# Reshaping a Nanobody Surface Against a DUF2384 Domain

## The two partners

The target is a DUF2384 domain-containing protein from Cytophagales, possibly one domain of a longer chain. The binder is a nanobody, a single antibody domain that makes contact mainly through three loops, CDR1, CDR2 and CDR3. Residues are numbered sequentially along each chain shown, not by an antibody scheme.

Target sequence: MVLEARKGVPATTAFEVAEAFQLQANELEAIYELSTKTLRNYSQEKKPLSPASSEKTLKIIALYNLGVEVFGEAAAFLRWLDKPAHGLDGEVPLKLLETTGGIDLVTEELQRIAHGDLS

Starting binder sequence: QVQLVESGGGLVQPGGSLRLSCVASGFTIGDVGTNWFRQAPGKEREFVAGVFWSFGSAYYADSVKGRFTVSRDDAKNTVYLQMNSLKPEDTGVYYCKRWDVDRAGSLWGQGTQVTVSS

Backbone model:
């Protein structure tokens, strides 16, 4: 994974992320800061994502795996991603995936849910 | 003229194995994600398996982990689902699916029936 980030993650991976998260075009474009047309051209040319987008992609994939584990199934995790989350001050987790900091916040919340944070 | 066609279903005894195929036309499977779903009679379609091909990292529903494996053959533009240690609960119509970000919707194959019965 670290070597993959340095060389750049293949741009086709953005569409694999879109498959996993069922992203609309505007959501995918917000995460990668490129149009879907540009992303598709990169994929066809076998061009890698930028180092920053590659790192974000690796974090998003790890977050997906954690989310499915926490919720037991992908559909449940995706439903949680689409709705305001109390543990994130009412933010919609899917919107937070647009930045590395937001991805980290969602990951931390999933970890808290996994461990049954009681107050 | 984008299309997905599943095949390889059939009747099998519990504990048996089947390999399903999903042939894509009008697009290249390596350029988009392609996942497997199934639908038992009277139930909603449920996720079975997917993969991040760029990393060789597959993800599975808990009910099939350790028994099912996803693979692909780029030369044949085909995704496979190897199903081992089959149980009656695995009975259903199996679909491959592609997510289309531009349409915000799924392209489904027609499905292939898998029946696990004594």
């Amino acid at each position: 994974m670290v070597l993959e980030a340095r060389k750049g993650v293949p741009a086709t991976t953005a569409f694999e992320v879109a498959e996993a998260f069922q992203l609309q075009a505007n959501e995918l474009e917000a995460i990668y800061e490129l149009s879907t047309k540009t992303l598709r051209n990169y994929s066809q040319e076998k061009k890698p994502l930028s180092p920053a987008s590659s790192e974000k992609t690796l974090k998003i994939i790890a977050l997906y795996n954690l989310g499915v584990e926490v919720f037991g199934e992908a559909a449940a995790f995706l439903r949680w991603l689409d709705k305001p989350a109390h543990g994130l001050d009412g933010e919609v987790p899917l919107k937070l995936l647009e930045t590395t900091g937001g991805i980290d916040l969602v990951t931390e919340e999933l970890q808290r849910i996994a461990h049954g944070d009681l107050s | 003229q984008v299309q997905l066609v599943e095949s390889g279903g059939g009747l099998v005894q519990p504990g048996g194995s089947l390999r399903l195929s999903c042939v894509a036309s009008g697009f290249t499977i390596g350029d988009v994600g392609t996942n497997w779903f199934r639908q038992a009679p009277g139930k909603e379609r449920e996720f079975v398996a997917g993969v991040f091909w760029s990393f060789g990292s597959a993800y599975y529903a808990d009910s099939v982990k350790g028994r099912f494996t996803v693979s692909r053959d780029d030369a044949k533009n085909t995704v496979y689902l190897q199903m081992n240690s089959l149980k009656p609960e695995d009975t259903g119509v199996y679909y491959c699916k592609r997510w289309d970000v531009d349409r915000a919707g799924s392209l489904w194959g027609q499905g292939t029936q898998v029946t696990v019965s004594s």

All structures here are models, and every change in binding is a computed prediction, not a measurement.

## The starting interface

The target offers a mostly helical surface. Part of it is greasy, with V17, A20, I61 and Y64 close together and A25 and L28 further along. Around this lie charged groups: the acids E16 and E19, and the base R40.

In the starting model, the binder's CDR2 covers the first greasy patch. Its F52 packs against the target's E16, V17, A20, I61 and Y64, while its F55 reaches V9, T13, L58 and I61. CDR3 lays W99 over the target's A18, E19, Q22 and L23, and pairs K97 with E19 and D102 with R40. CDR1 contributes N35, which hydrogen-bonds to E19.

## CDR2 and CDR3 against the helices

The first mutation is F55→Y in CDR2, which adds a hydroxyl to an aromatic ring. The calculation is indifferent to it, so the parent sequence stays as it is. F55 packs on the target's V9, T13, L58 and I61. Y55 keeps L58 and I61, gives up the other two and gains a hydrogen bond to E4. A likely reading is that the new polar contact roughly pays for the lost packing.

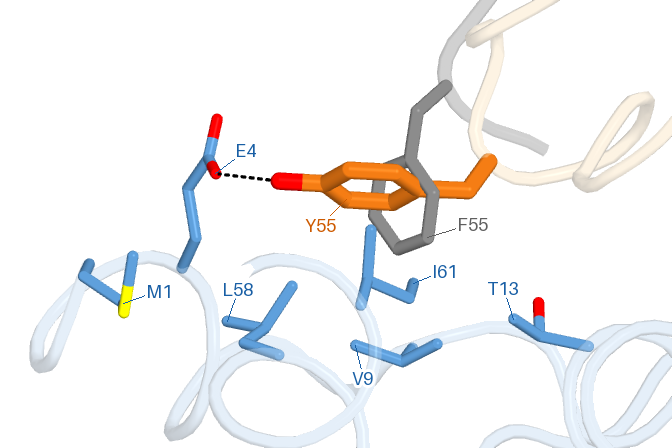
Close-up of F55→Y, with the old side chain in gray, the new one in orange and the target's residues, including E4, V9, T13, L58 and I61, in blue. The close-ups each come from a single predicted structure, whose polar contacts are dashed; the text follows the consensus of the predictions, so the two can differ.

In CDR3, the next mutant carries W99→P. It is disfavored by the calculation, and the parent sequence is kept. W99 packs on the target's A18, E19, Q22 and L23, and also hydrogen-bonds to E19 through its backbone and to the backbone of L23 through its side chain. With P99 the model no longer settles on a reliable placement, so its contacts cannot be read. The probable cause is the loss of a large aromatic surface, which a small proline ring cannot replace.

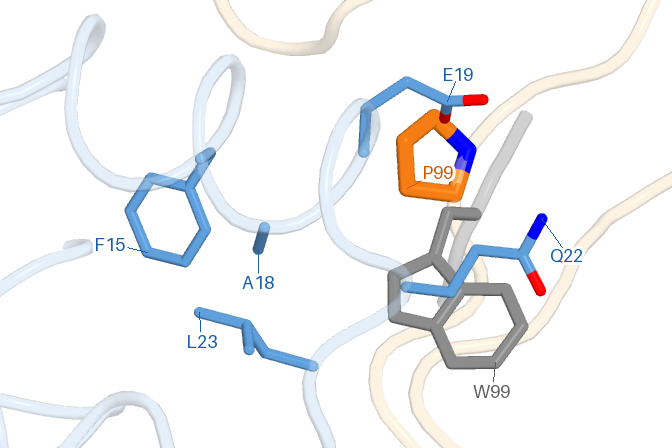
Close-up of W99→P, with the variant laid onto the earlier design's pose, near the target's F15, A18, E19, Q22 and L23.

F52→L swaps an aromatic ring in CDR2 for a smaller greasy side chain. The modelled interface improves, and L52 enters the parent sequence. The binder shifts on the target: L52 touches E19, A20 and Y64, where F52 had covered E16, V17, A20, I61 and Y64. F55 leaves V9, T13 and L58, while V32 in CDR1 gains F15 and E16, and the backbone of G33 gains a hydrogen bond to E16. Perhaps the smaller side chain lets the loops resettle, though the contacts alone do not prove it.

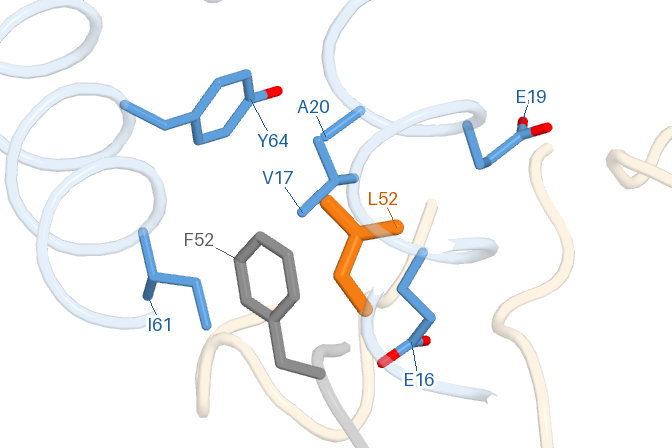
Close-up of F52→L, with the target's E16, V17, E19, A20, I61 and Y64.

After that shift, the binder's F55 occupies the greasy patch that F52 used to fill, against the target's E16, V17, A20, I61 and Y64. The mutation F55→V is tested there, and the modelled interface deteriorates badly; F55 remains. V55 makes only faint contact with V9, P10, T13 and I61, and the pose moves again. D31 of the binder does gain a salt bridge to R40, but that does not rescue the prediction. Valine is probably too small to cover this patch.

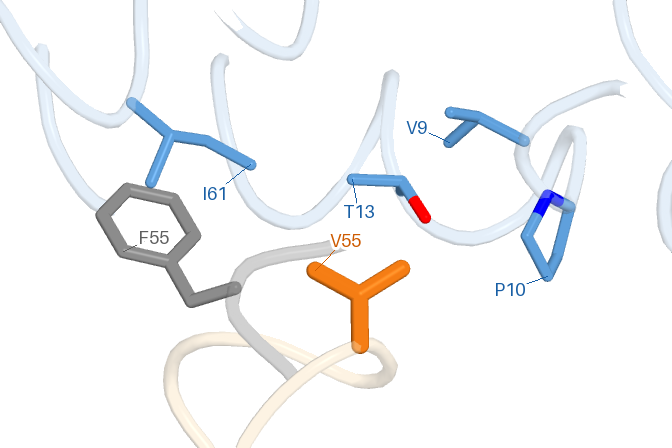
Close-up of F55→V, with the old binder laid onto the new pose, near the target's V9, P10, T13 and I61.

Further along CDR2, S57→K replaces a short polar side chain with a long, positively charged one. This mutant is favored by the calculation, and K57 joins the parent sequence. S57 has no steady contact with the target, whereas K57 packs against N65. Nearby, L52 loses its contact with Y64. The gain plausibly comes from lysine's greater length, which lets it reach a surface that serine leaves alone.

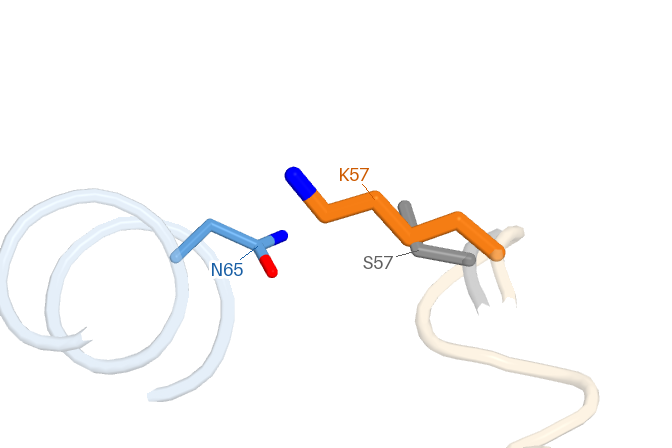
Close-up of S57→K, with the target's N65.

## The CDR1 glycine and the middle of CDR2

G33→A adds a single methyl group in CDR1. The calculation disfavors it, and G33 stays in the parent sequence. The backbone of G33 hydrogen-bonds to the target's E16; A33 has no steady contact. The pose shifts, costing the W53 backbone bond to E16, the packing of N35 on E19 and that of Y59 on Y64. New CDR3 contacts, from W99 to Q22 and L23 and from V101 to A25, do not make up for this in the prediction. Even a small side chain may be more than this spot accommodates.

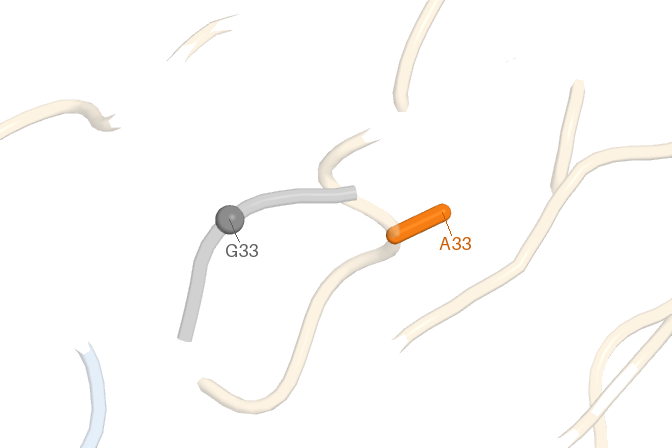
Close-up of G33→A, with the old binder laid onto the new pose and no target residue close enough to be drawn.

Two mutations come together in the next mutant: L52→Y in CDR2 and D102→E in CDR3. The pair is favored by the calculation, and both are carried forward. Y52 packs on the target's E19 and A20, much as L52 did, but without E16. E102 keeps the salt bridge to R40 that D102 made, though not its packing. Elsewhere, the side chain of N35 gains a hydrogen bond to the backbone of E19 and W99 reaches A25, while V32, G33 and W53 each lose a contact with E16. The contacts do not clearly explain the gain, and this mutant cannot say which mutation earns it.

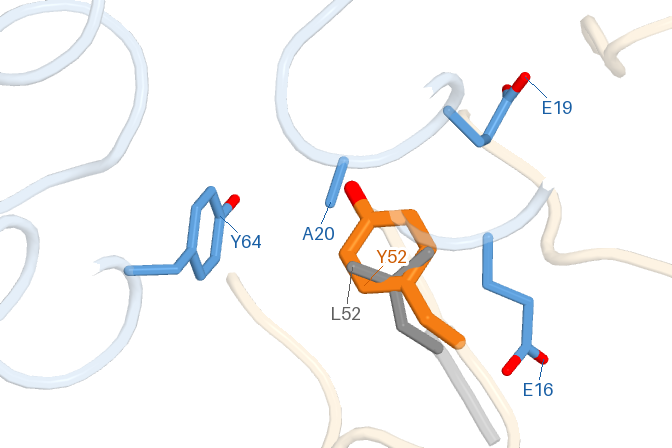
Close-up of L52→Y, with the target's E16, E19, A20 and Y64.

F55→Y returns, now in a parent sequence where F55 sits in the greasy patch. This time the modelled interface deteriorates sharply, and F55 is retained. Y55 leaves E16, V17, A20, I61 and Y64 and only grazes the target's L3 and T13. The pose shifts, and the binder's N35, F37 and Y52 lose contacts too. The likely trouble is that a hydroxyl is poorly suited to such a greasy pocket; in the starting pose, the same residue lay elsewhere.

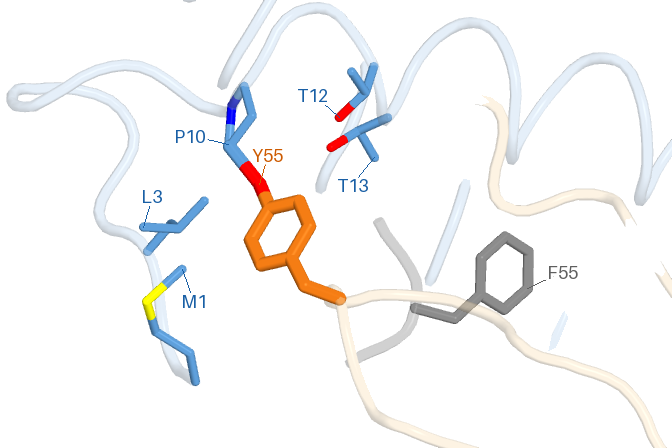
Close-up of F55→Y, with the old binder laid onto the new pose, near the target's M1, L3, P10, T12 and T13.

The next double mutant joins Y52→R in CDR2 with R98→K in CDR3. It is strongly disfavored by the calculation, so neither mutation is kept. Y52 packs on the target's E19 and A20, but R52 only brushes E16. R98, which barely meets E19 to begin with, becomes a K98 with no steady contact. The pose shifts, and the hydrogen bonds from N35 to E19 and from the backbone of D62 to E73 disappear. The loss of the ring's packing at position 52 may matter most, but the pair does not separate the two effects.

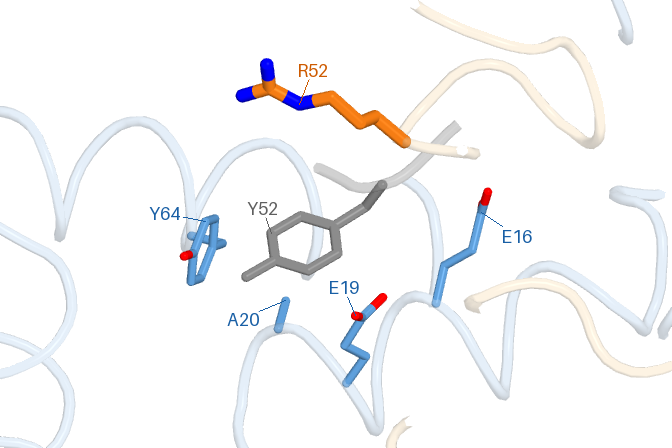
Close-up of Y52→R, with the target's E16, E19, A20 and Y64.

Y52→K tests a positive charge at that position by itself. The modelled interface again deteriorates by a large margin, and Y52 stays. K52 packs on A20 and Y64 but no longer on E19. N35 loses its bond to the backbone of E19, F37 loses Q22 and Y59 loses Y64, despite new contacts from W53 and W99. Apparently a positive charge, even near the acids E16 and E19, does not stand in for the aromatic ring.

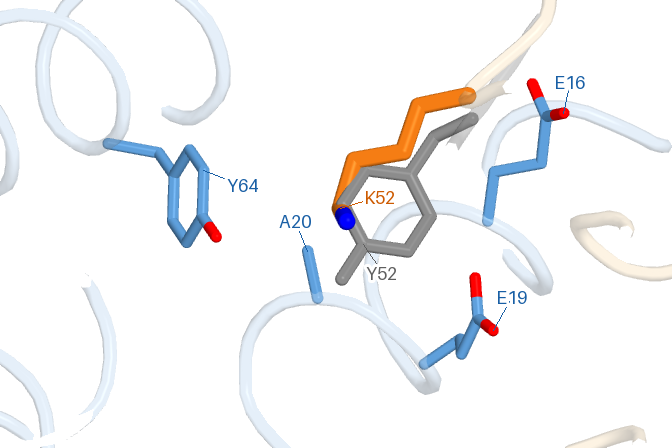
Close-up of Y52→K, with the target's E16, E19, A20 and Y64.

Back in CDR1, G33→L puts a bulky greasy side chain where glycine has none. The calculation disfavors this mutant heavily, and the parent sequence is unchanged. G33 lies lightly against the target's E16 and E19, while L33 finds no steady contact. N35, F37 and Y59 lose contacts with E19, Q22 and V68, as W99 and V101 gain some with Q22, L23 and A25. As with alanine, size is the simplest suspect.

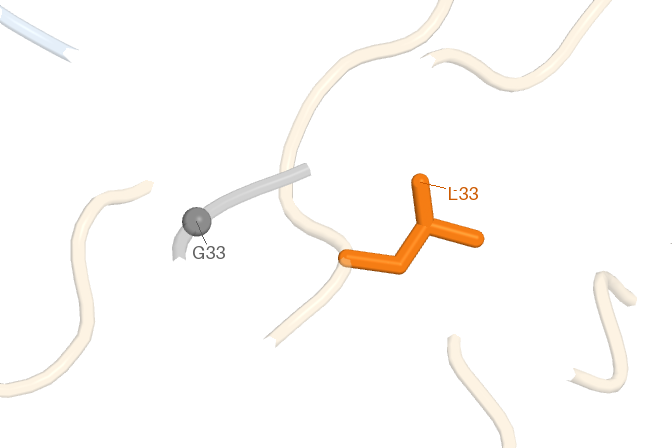
Close-up of G33→L, with the old binder laid onto the new pose and no target residue close enough to be drawn.

With Y52→Q, the ring gives way to an uncharged polar side chain. This too is far worse in the calculation, and Y52 remains. Q52 touches E16 and A20 only faintly, and the pose shifts. The bonds from N35 to E19 and from D62 to E73 are lost, and R98 ends up near R40, where like charges repel. Since glutamine has no charge, the missing aromatic packing is the more natural explanation.

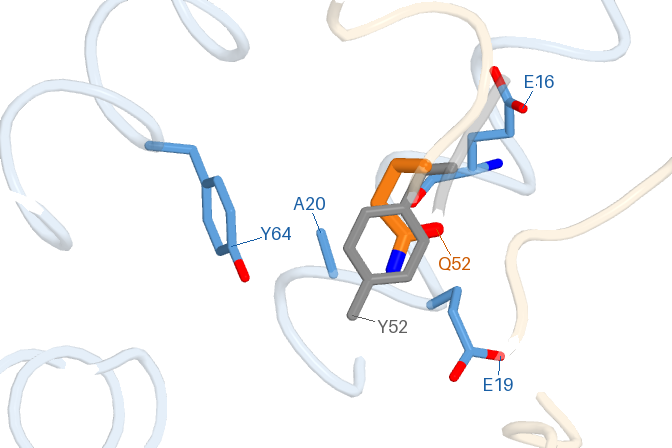
Close-up of Y52→Q, with the target's E16, E19, A20 and Y64.

## The CDR1 flank and the CDR3 tryptophan

N35→S shortens a polar side chain in CDR1. The modelled interface improves, and S35 enters the parent sequence. N35 packs on the target's E19 and holds it through several hydrogen bonds, whereas S35 keeps just one. Fewer contacts accompany a better prediction, so the contacts do not account for the result.

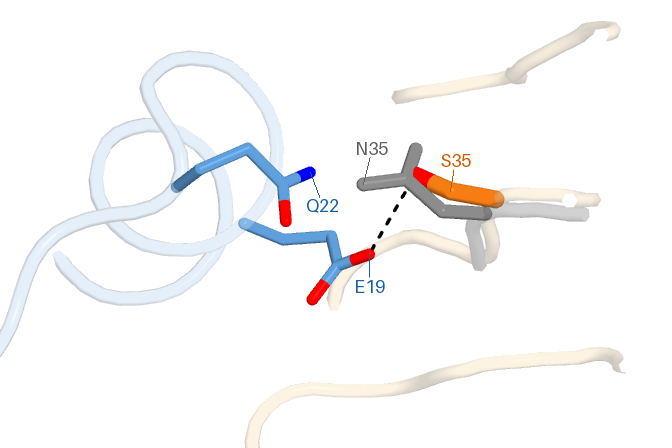
Close-up of N35→S, with the target's E19 and Q22.

At the edge of CDR1, I29→N exchanges a greasy side chain for a polar one. The calculation sees no real difference, and I29 is kept. I29 packs on the target's S43 and Q44, while N29 hydrogen-bonds to S43. Polar neighbors probably suit either kind of contact.

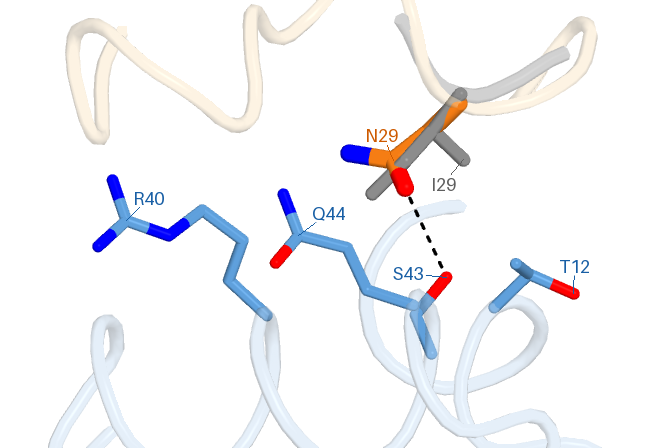
Close-up of I29→N, with the target's T12, R40, S43 and Q44.

I29→S is then paired with R98→H in CDR3. The modelled interface holds level, and the parent sequence stands. S29 loses the contacts with S43 and Q44, and H98 touches E19 as lightly as R98 does. Y52 gains E16 and W99 trades A25 for T36. Neither position seems to carry much of the predicted binding, although a paired test could hide opposing effects.

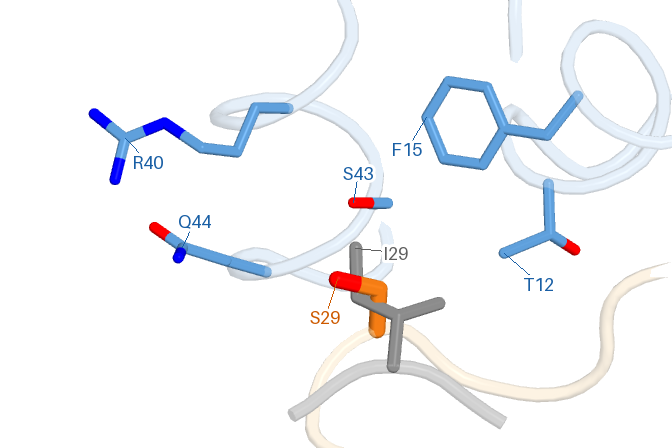
Close-up of I29→S, with the target's T12, F15, R40, S43 and Q44.

W99→Y replaces the large CDR3 ring system with a smaller aromatic one. The calculation rates the two about equally, and W99 stays. W99 packs on the target's F15, A18, E19, A25 and L28; Y99 keeps F15, A18 and L28. The backbone bond to E19 survives, but the side-chain bond to the backbone of L23 does not. Retained aromatic packing may be enough to hold the prediction steady.

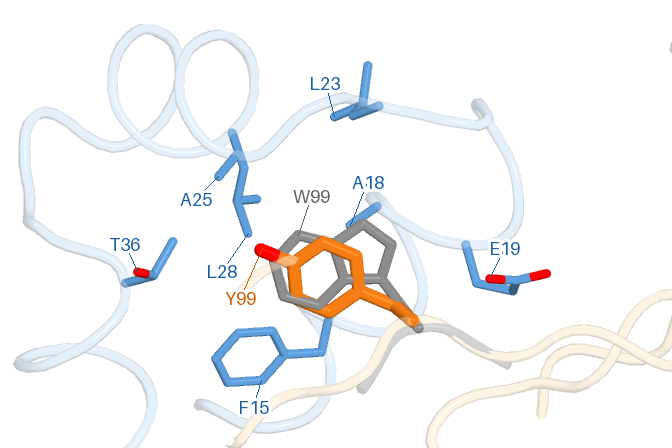
Close-up of W99→Y, with the target's F15, A18, E19, L23, A25, L28 and T36.

## The final complex

The best design overall is the N35→S mutant. It differs from the start by N35→S, F52→Y, S57→K and D102→E, and its modelled interface is far better than the starting one.

Final binder sequence: QVQLVESGGGLVQPGGSLRLSCVASGFTIGDVGTSWFRQAPGKEREFVAGVYWSFGKAYYADSVKGRFTVSRDDAKNTVYLQMNSLKPEDTGVYYCKRWDVERAGSLWGQGTQVTVSS

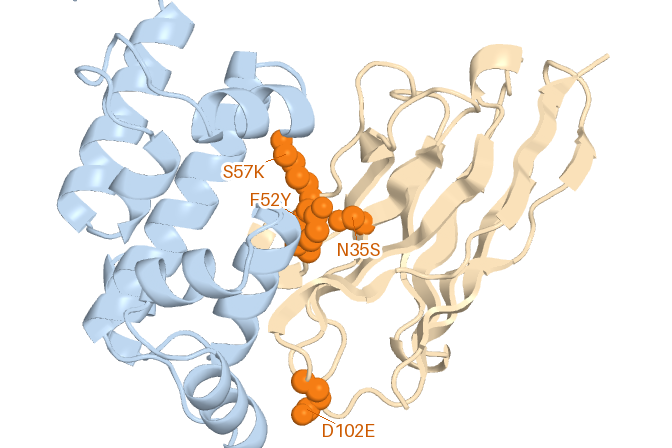
The whole final complex, with the target in pale blue, the binder in pale orange and the side chains that differ from the start as orange spheres.

## What this target wants from a binder

The predictions favor a greasy aromatic at position 55, set into the target's patch of V17, A20, I61 and Y64. Once phenylalanine sits there, both valine and tyrosine are costly. Position 52, beside E19 and A20, favors tyrosine over lysine or glutamine, and arginine fares badly in its paired test. Leucine beats phenylalanine there in the earlier pose, but tyrosine's own advantage over leucine is unproven because it arrived with D102→E.

Position 99 favors an aromatic side chain against the helices: tryptophan and tyrosine rank alike, and proline does worse. Position 33 is best left as glycine, since both larger side chains hurt. Serine is preferred to asparagine at position 35, for reasons the contacts leave open.

An acid at position 102 can pair with the target's R40, but whether glutamate beats aspartate is not isolated. Lysine at position 57 is favored over serine, although its contact with N65 is not a steady feature of the final model. Position 29 tolerates change.

What to avoid, on these predictions, is shrinking or adding polarity to the ring at 55, replacing the ring at 52 with a charged or polar chain, and adding bulk at 33.